# Tuning an antibody Fv against 8-oxo-dGTP diphosphatase

The target is 8-oxo-dGTP diphosphatase from Desulfovibrionaceae.

Target sequence: MTRRIPIPVVAGIIWKEGQFLCAERPQGKDYAGWWEFPGGKVEKNESLGNALVRELQEELGITPTRFDFWIEKIVDYPEYTVKLHFFDIWEFTGEVTSLENQRFDWFNLTALVNVKFLPVNYKILEMLQTRELRSNT

Starting Fv, with each chain numbered sequentially: VH: QVQLVESGGGVVQPGRSLRLSCAASGFTIYDSGMHWVRQAPGKGLEWVAVISAKDDKTYSVDSVKGRFTISRDNSKNTLFLQMNSLRAEDTAVYYCAKFGAGIFIEGPKAVWGQGTTVTVSS VL: QSVLTQPPSVSAAPGQKVTISCSGSSSNDGLYFVSWYQQLPGTAPKLLIYDVSTRASGIPDRFSGSKSGTSTTLGITGLQTGDEADYYCGTWDEDTFKYVFGGGTKLTVL

In silico complex, binder last:
């Protein structure tokens, strides 16, 4: 039996003034019009940190300067296994710019009404809400 | 052209065995999660079993556990369902299928075969 | 264990719109990456929609998918008599490593 290698993915929770940044998937892509945390696949021989910086530069034109790993989640599908790595991004340089023809918006965890997030993000948002509730006690 | 073709169905008595085959073309079953789905006469679709891509990890619906075994021969690009201890309630059209599930932009697609009929009756 | 619930039937006149719901059970799982399948009488199922809202190749834009909470909806506008079929939702349950279908919905075009 051959064990398959998980596909590593990074995603950033970009914080500013108590809000976080998400991207709307552009027309012509799967889930067009749905919102997601910025990020992408880790390339061969690339560290998680380097992948995070590269993806955010490519998508948003920003450079994360202070960030911490938060959580990983392994998801097992019939075709592949994915290992998601979420980072809190506390500081960055540059101005958020739509470099891949997507909309961006800042969201507040306490006011996420009727926003269409990619399905996997609902689980992450629930975990994040729980984390922030515990931090405020 | 992506295609799945089932064979091996037939009429058998309860307690006997059948082996279904599903020949795949246009893609490599080693790189794909492969499924069997059945549909009893006049009923809905029931998922039966899966074999995962690149390893031999398998799962099946509880009603067939210990009786049915999903497998594949990668050199022949062929999926199998070995059905032992057949019961009347196993009577159905059996489809092999590839389903898509994932979080990536190029999400997987679905392909269905045409089905092969298994009838279990005395 | 995940259960997908669909209405057993829906109907509407040609040219009208119909929606078919697919609802999860008491679990939060099972409603991500939902696919919709059309099964015309006497034929194998055919993929209409995958990943909740993405149309399969060759599927006209009068077929649409959406999600709200634990519920997923197939929408069909401009109904045609050729749309009479059984419709199934399906999803991968990542916690149990099993695929799950809804019970199916028979669409009648009156």
């Amino acid at each position: 039996m051959t064990r398959r290698i998980p596909i590593p993915v990074v995603a950033g929770i970009i914080w500013k003034e108590g809000q976080f940044l998400c991207a709307e998937r552009p027309q012509g892509k799967d889930y067009a019009g749905w919102w997601e945390f910025p990020g992408g696949k880790v390339e061969k021989n690339e560290s998680l940190g380097n992948a995070l910086v590269r993806e955010l530069q490519e998508e948003l034109g920003i450079t994360p300067t202070r960030f911490d790993f938060w959580i990983e989640k392994i998801v097992d599908y019939p075709e592949y296994t994915v290992k998601l790595h979420f980072f809190d991004i506390w500081e960055f340089t540059g101005e958020v710019t739509s470099l891949e023809n997507q909309r961006f918006d800042w969201f507040n965890l306490t006011a996420l009404v009727n926003v269409k997030f990619l399905p996997v993000n609902y689980k992450i948002l629930e975990m994040l809400q729980t984390r922030e509730l515990r931090s405020n006690t | 052209q992506v295609q799945l073709v089932e064979s091996g169905g037939g009429v058998v008595q309860p307690g006997r065995s059948l082996r279904l085959s599903c020949a795949a073309s246009g893609f490599t079953i080693y790189d794909s999660g492969m499924h069997w789905v059945r549909q009893a006469p006049g009923k809905g679709l029931e998922w039966v079993a899966v074999i995962s891509a690149k390893d031999d990890k398998t799962y099946s619906v509880d009603s067939v556990k210990g009786r049915f075994t999903i497998s594949r021969d990668n050199s022949k690009n062929t999926l199998f369902l070995q059905m032992n201890s057949l019961r009347a309630e196993d009577t159905a059209v059996y489809y092999c299928a590839k389903f898509g599930a994932g979080i990536f932009i190029e999400g997987p697609k679905a392909v269905w075969g045409q089905g092969t009929t298994v009838t279990v009756s005395s | 264990q995940s259960v997908l619930t669909q209405p057993p039937s829906v109907s509407a006149a040609p040219g009208q719109k119909v929606t078919i719901s697919c609802s999860g059970s008491s679990s939060n799982d099972g409603l991500y990456f939902v696919s919709w399948y059309q099964q015309l009488p006497g034929t194998a199922p055919k993929l209409l929609i995958y990943d909740v809202s993405t149309r399969a190749s060759g599927i006209p834009d009068r077929f649409s998918g959406s999600k709200s909470g634990t519920s997923t909806t197939l929408g069909i506008t401009g109904l045609q008599t050729g749309d009479e079929a059984d419709y199934y939702c399906g999803t991968w349950d990542e916690d149990t490593f099993k695929y799950v279908f809804g019970g199916g919905t028979k669409l009648t075009v009156l």

However plausible they look, all structures and binding effects here are predictions, not measurements.

## The surface around target Pro78

With heavy V50F and light V52H, predicted binding weakens sharply. In the starting design, our first incumbent, heavy Val50 in CDR-H2 rests on target Pro78, and light Val52 in CDR-L2 lies against target Tyr31 and Trp34. The variant cannot be placed reliably on the target. Either new ring may be too bulky for a spot that accommodates valine.

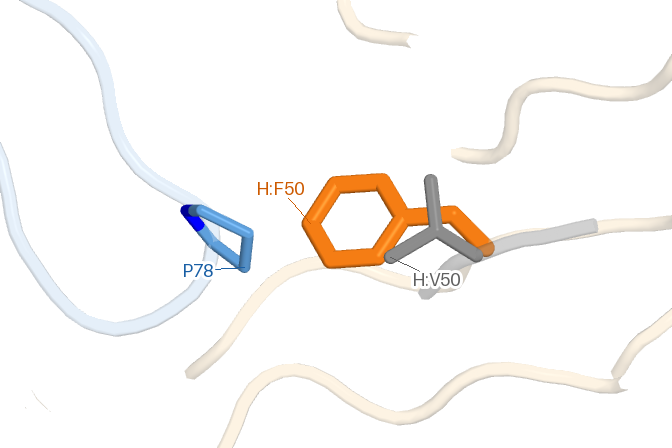
Heavy V50F overlaid on the earlier pose beside target Pro78, with the old side chain gray, the new one orange and the target blue. Only one of the repeated predictions is pictured each time, with dashes for its possible hydrogen bonds; some don't hold up in repeat predictions, and the text doesn't count them.

Heavy G33V with heavy G102F probably impairs binding severely, and modelling finds no convincing complex. These glycines, in CDR-H1 and CDR-H3, only graze the target, the first at Pro78 and Glu79 and the second at Tyr77 and Tyr80. A faint contact need not mean spare room: glycine may permit a close approach or a backbone shape that larger residues cannot.

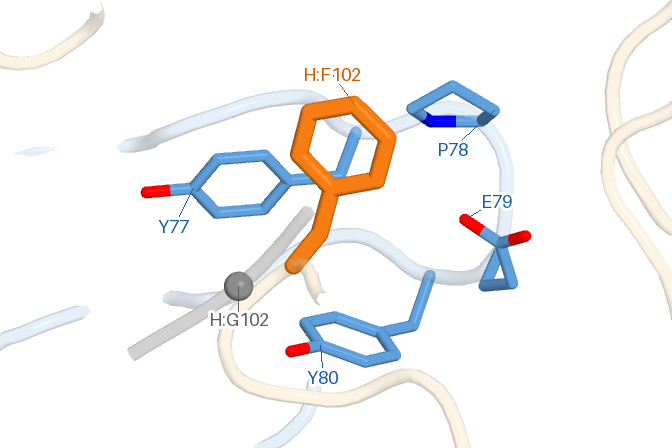
Heavy G102F overlaid on the earlier pose, with target Tyr77, Pro78, Glu79 and Tyr80.

## Target Glu79 and the flanking loops

The heavy I105S variant is predicted to leave the Fv about as able to bind, so the incumbent stays. In CDR-H3, an isoleucine that brushes target Asp30 becomes a serine that hydrogen-bonds to target Glu79. The new bond may only repay the cost of stripping water from both partners.

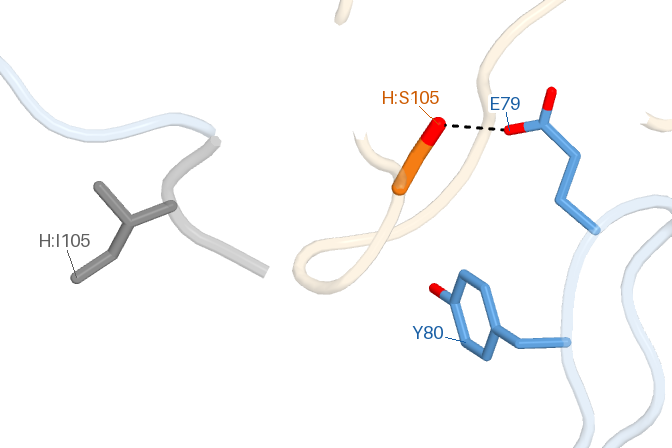
Heavy I105S near target Glu79 and Tyr80, with the old binder overlaid on the new pose.

Applied together, heavy I29V, S52N and I105S and light Y32W yield a tighter binder in the model, and this becomes the incumbent. Heavy Asn52 in CDR-H2 settles against target Arg4 and Pro78, which serine hardly reaches. Heavy Ser105 bonds to target Glu79 and now also meets Tyr80, while heavy position 29 makes no lasting contact before or after.

There are losses too. Light Tyr32 in CDR-L1 lies on target Pro119 and Tyr122, whereas tryptophan only skims Pro119, and heavy Lys57 loses its salt bridge to target Asp76. Closer CDR-H2 packing may outweigh these, but no single mutation can take the credit.

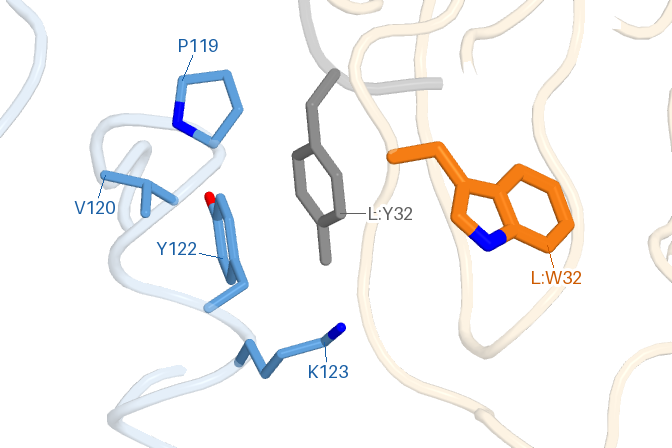
Light Y32W with target Pro119, Val120, Tyr122 and Lys123.

## CDR-H2 and the target's N-terminus

The variant with heavy K54G and F99I is expected to bind worse and is set aside. Glycine gives up the lysine's glancing contacts with target Thr2 and Arg4, while heavy position 99 in CDR-H3 grazes target Glu79 either way. Heavy His35 also slips off target Pro78. These small changes explain little, so altered loop shape may be involved.

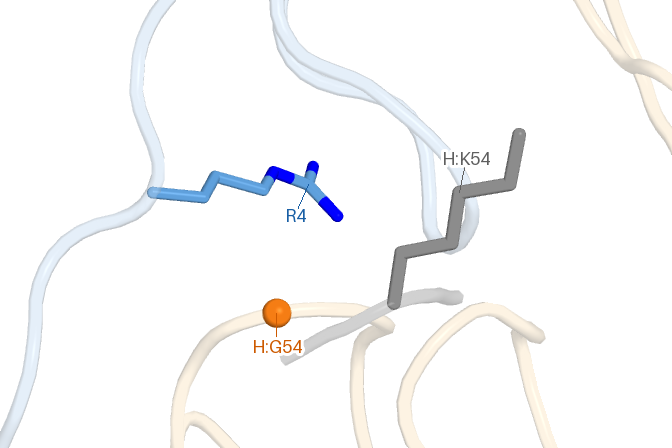
Heavy K54G beside target Arg4.

When introduced into the incumbent, heavy D55Y and light W92A greatly impair predicted binding, leaving no trustworthy pose. Heavy Asp55 lies against target Arg3 and forms a salt bridge with Arg4, which neutral tyrosine cannot reproduce. Light Trp92 in CDR-L3 covers target Tyr77 and Pro78 and hydrogen-bonds to the Asp76 backbone, and alanine removes its entire ring system. Either loss could be decisive.

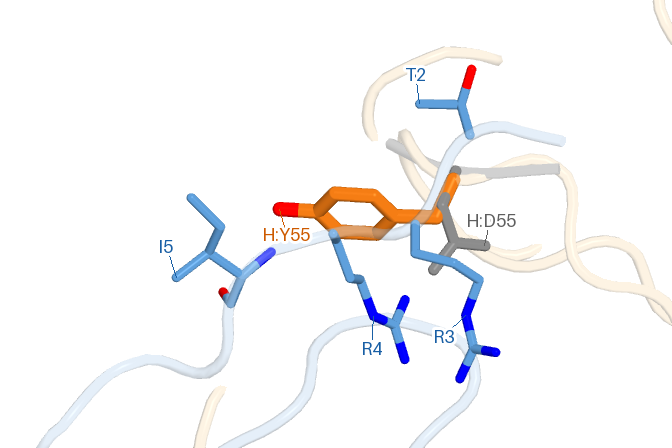
Heavy D55Y overlaid on the earlier pose, with target Thr2, Arg3, Arg4 and Ile5.

With heavy A53Y and G100N, modelled binding falls steeply, and again no reliable complex emerges. Heavy Ala53 uses its backbone to hydrogen-bond to target Arg4 and Pro78 while resting on Glu79, which heavy Gly100 in CDR-H3 also brushes. Backbone bonds require a close approach, and larger side chains may prevent it.

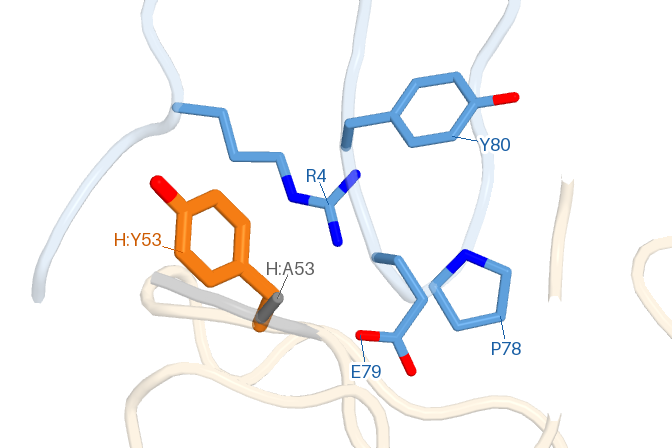
Heavy A53Y with target Arg4, Pro78, Glu79 and Tyr80.

## CDR-H3 and CDR-L1 around target Tyr31

The variant pairing heavy A101T with light F33V is predicted to be better able to bind, and takes over as incumbent. In CDR-L1, phenylalanine contacts target Tyr77, Pro119 and Val120, while the smaller valine keeps Pro119 and meets Tyr31 and Trp34. In CDR-H3, threonine makes only faint contacts and loses alanine's backbone hydrogen bond to target Tyr80. A better hydrophobic fit for the light chain is a plausible cause, though the two mutations are not tested separately.

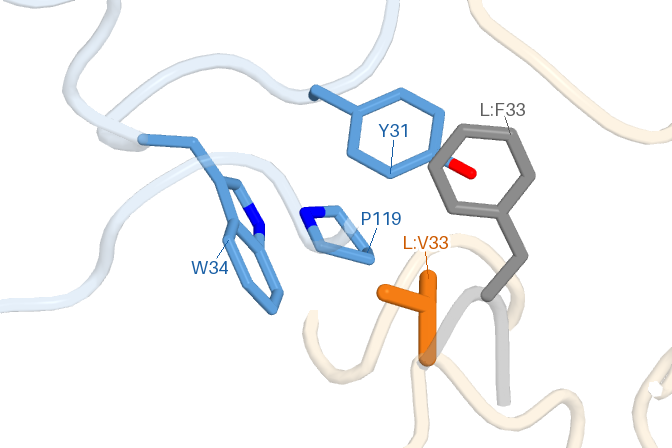
Light F33V with target Tyr31, Trp34 and Pro119, the old binder overlaid on the new pose.

Heavy K109R, applied alone, yields a looser binder in the model. Both lysine and arginine at this CDR-H3 position form a salt bridge with target Asp30, so the local contacts do not explain the drop. Elsewhere, heavy Lys57 comes near target Arg3, a meeting of positive charges that may contribute.

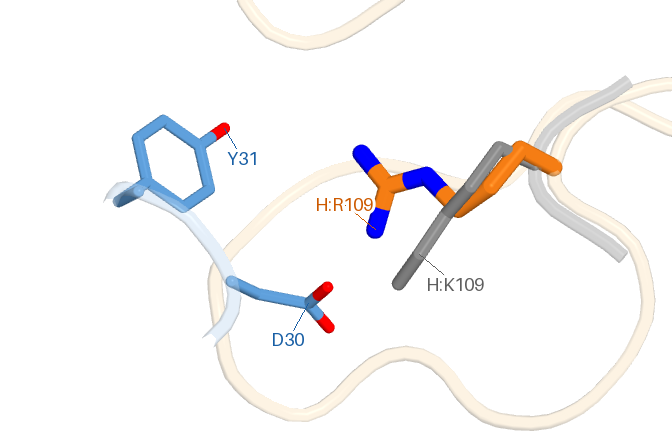
Heavy K109R beside target Asp30 and Tyr31.

The heavy G102W and F104M variant binds far worse, by prediction. Tryptophan adds packing against target Tyr31, Leu118 and Pro119, but neighbouring heavy Ile103 loses its hold on the first two, and heavy Ser105 loses its bond to target Glu79. Methionine keeps the phenylalanine's contacts with target Ile7, Lys41, Tyr80 and Val82 but misses Val9. The large new ring may be displacing useful neighbours, and a flexible chain may be a poor substitute for a flat aromatic face.

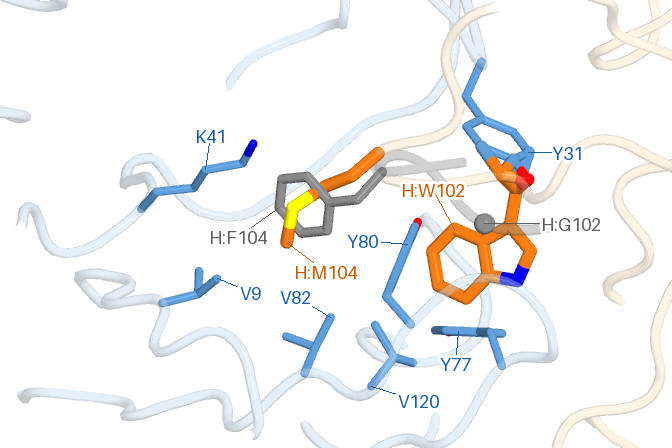
Heavy G102W and F104M with target Val9, Tyr31, Lys41, Tyr80 and Val82.

When introduced together, heavy T101A and I103P impair predicted binding. Alanine regains its backbone bond to target Tyr80. Proline, which has no backbone NH, loses isoleucine's bond to that residue and trades packing on target Arg25 and Leu118 for Tyr77. Its backbone does bond to Arg25, and heavy Gly102 gains hydrogen bonds too, but these apparently fail to compensate.

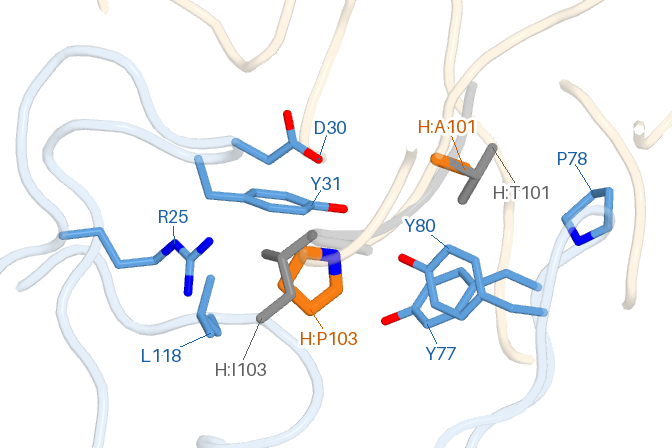
Heavy T101A and I103P with target Arg25, Tyr31, Tyr77, Tyr80 and Leu118.

With heavy I103P and light K98Q, computed binding also weakens. Light position 98 in CDR-L3 has no stable target contact in either form, while proline again gives up isoleucine's packing on target Arg25 and Leu118 and its bond to Tyr80. Two setbacks sharing a mutation cast suspicion on proline, though neither isolates it. The incumbent keeps heavy Ile103.

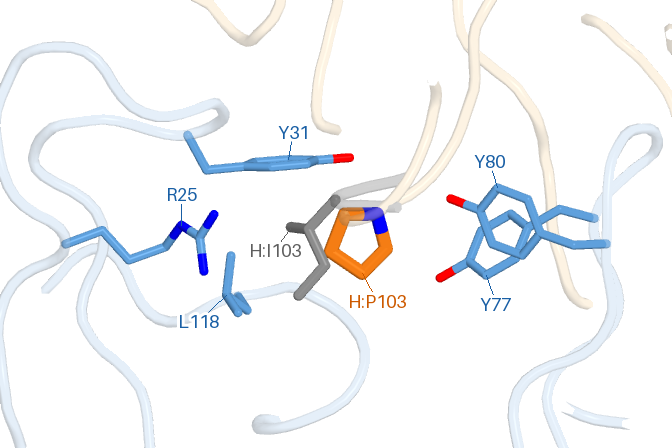
Heavy I103P with target Arg25, Tyr31, Tyr77, Tyr80 and Leu118.

## From target Lys116 back to Glu79

Light V52D probably improves binding, according to the model, and joins the incumbent. This CDR-L2 position keeps its contact with target Trp34 and adds a salt bridge to target Lys116. Because the mutation comes alone, it earns the credit. Charge pairing from a compact side chain is the likely reason, although several heavy-chain contacts also shift.

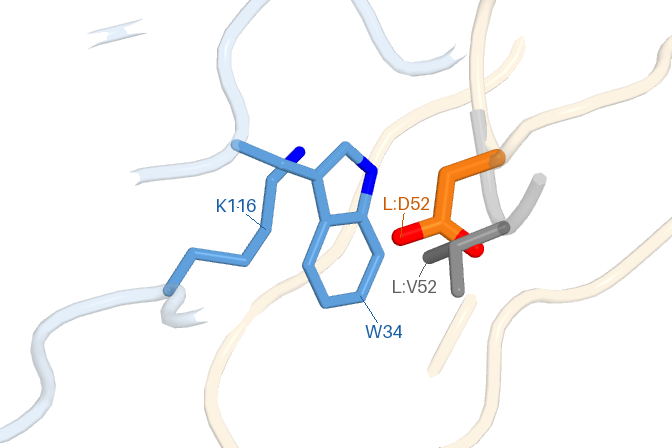
Light V52D with target Trp34 and Lys116.

The variant combining heavy S32Y and T101A with light D52A and F97Y is expected to leave the Fv far less able to bind. Light Ala52 loses the bridge to target Lys116, and light Tyr97 in CDR-L3 keeps target Asp76 but leaves Tyr77 and Pro78. Heavy Ala101 meets target Pro78 in place of threonine's backbone bond to Tyr80. Heavy Tyr32 in CDR-H1 presses on target Glu79, which serine only grazes, while heavy Lys98 and Ser105 lose their bonds to that glutamate. Any of these changes could contribute.

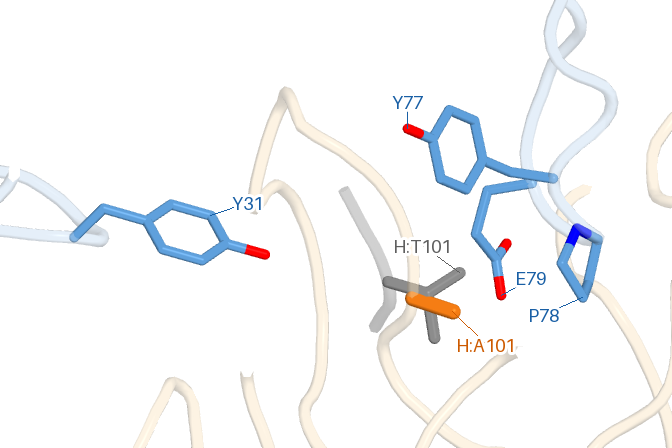
Heavy T101A with target Tyr31, Tyr77, Pro78 and Glu79.

## The whole interface

The best design carries heavy I29V, S52N, A101T and I105S with light Y32W, F33V and V52D. It is predicted to bind far better than the start, with a confidently modelled interface.

Final sequence: VH: QVQLVESGGGVVQPGRSLRLSCAASGFTVYDSGMHWVRQAPGKGLEWVAVINAKDDKTYSVDSVKGRFTISRDNSKNTLFLQMNSLRAEDTAVYYCAKFGTGIFSEGPKAVWGQGTTVTVSS VL: QSVLTQPPSVSAAPGQKVTISCSGSSSNDGLWVVSWYQQLPGTAPKLLIYDDSTRASGIPDRFSGSKSGTSTTLGITGLQTGDEADYYCGTWDEDTFKYVFGGGTKLTVL

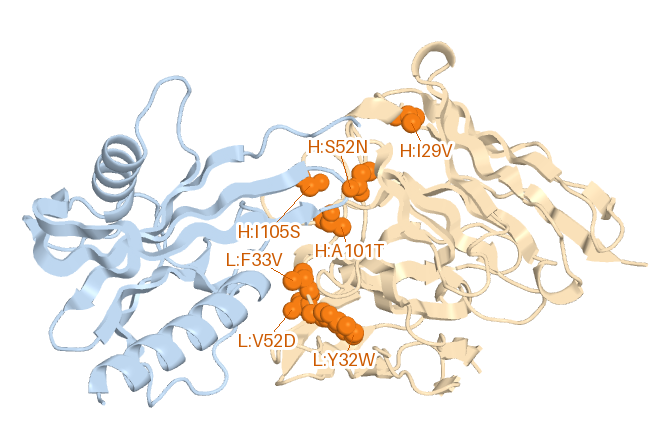
The final complex, with the target pale blue, the binder pale orange and the side chains that differ from the start as orange spheres.

The predictions favor a binder that closely surrounds target Tyr77 through Tyr80. Heavy Val50 and Asn52 and the aromatic light Trp92 and Phe97 enclose target Pro78, while positive heavy Lys98 and polar heavy Ser105 meet target Glu79. Hydrophobic heavy Ile103 and Phe104 pack against the target and bond to its Tyr80 through their backbones, and compact light Val33 fits against target Tyr31, Trp34 and Pro119.

Around this core, the predictions favor complementary charges: heavy Asp55 for target Arg4, lysine rather than arginine at heavy 109 for target Asp30, and, best supported, light Asp52 for target Lys116. They disfavor added bulk at heavy 33, 50, 53, 100 and 102, proline at heavy 103, and removal of the ring at light 92, though each of these warnings comes from mutations made in combination.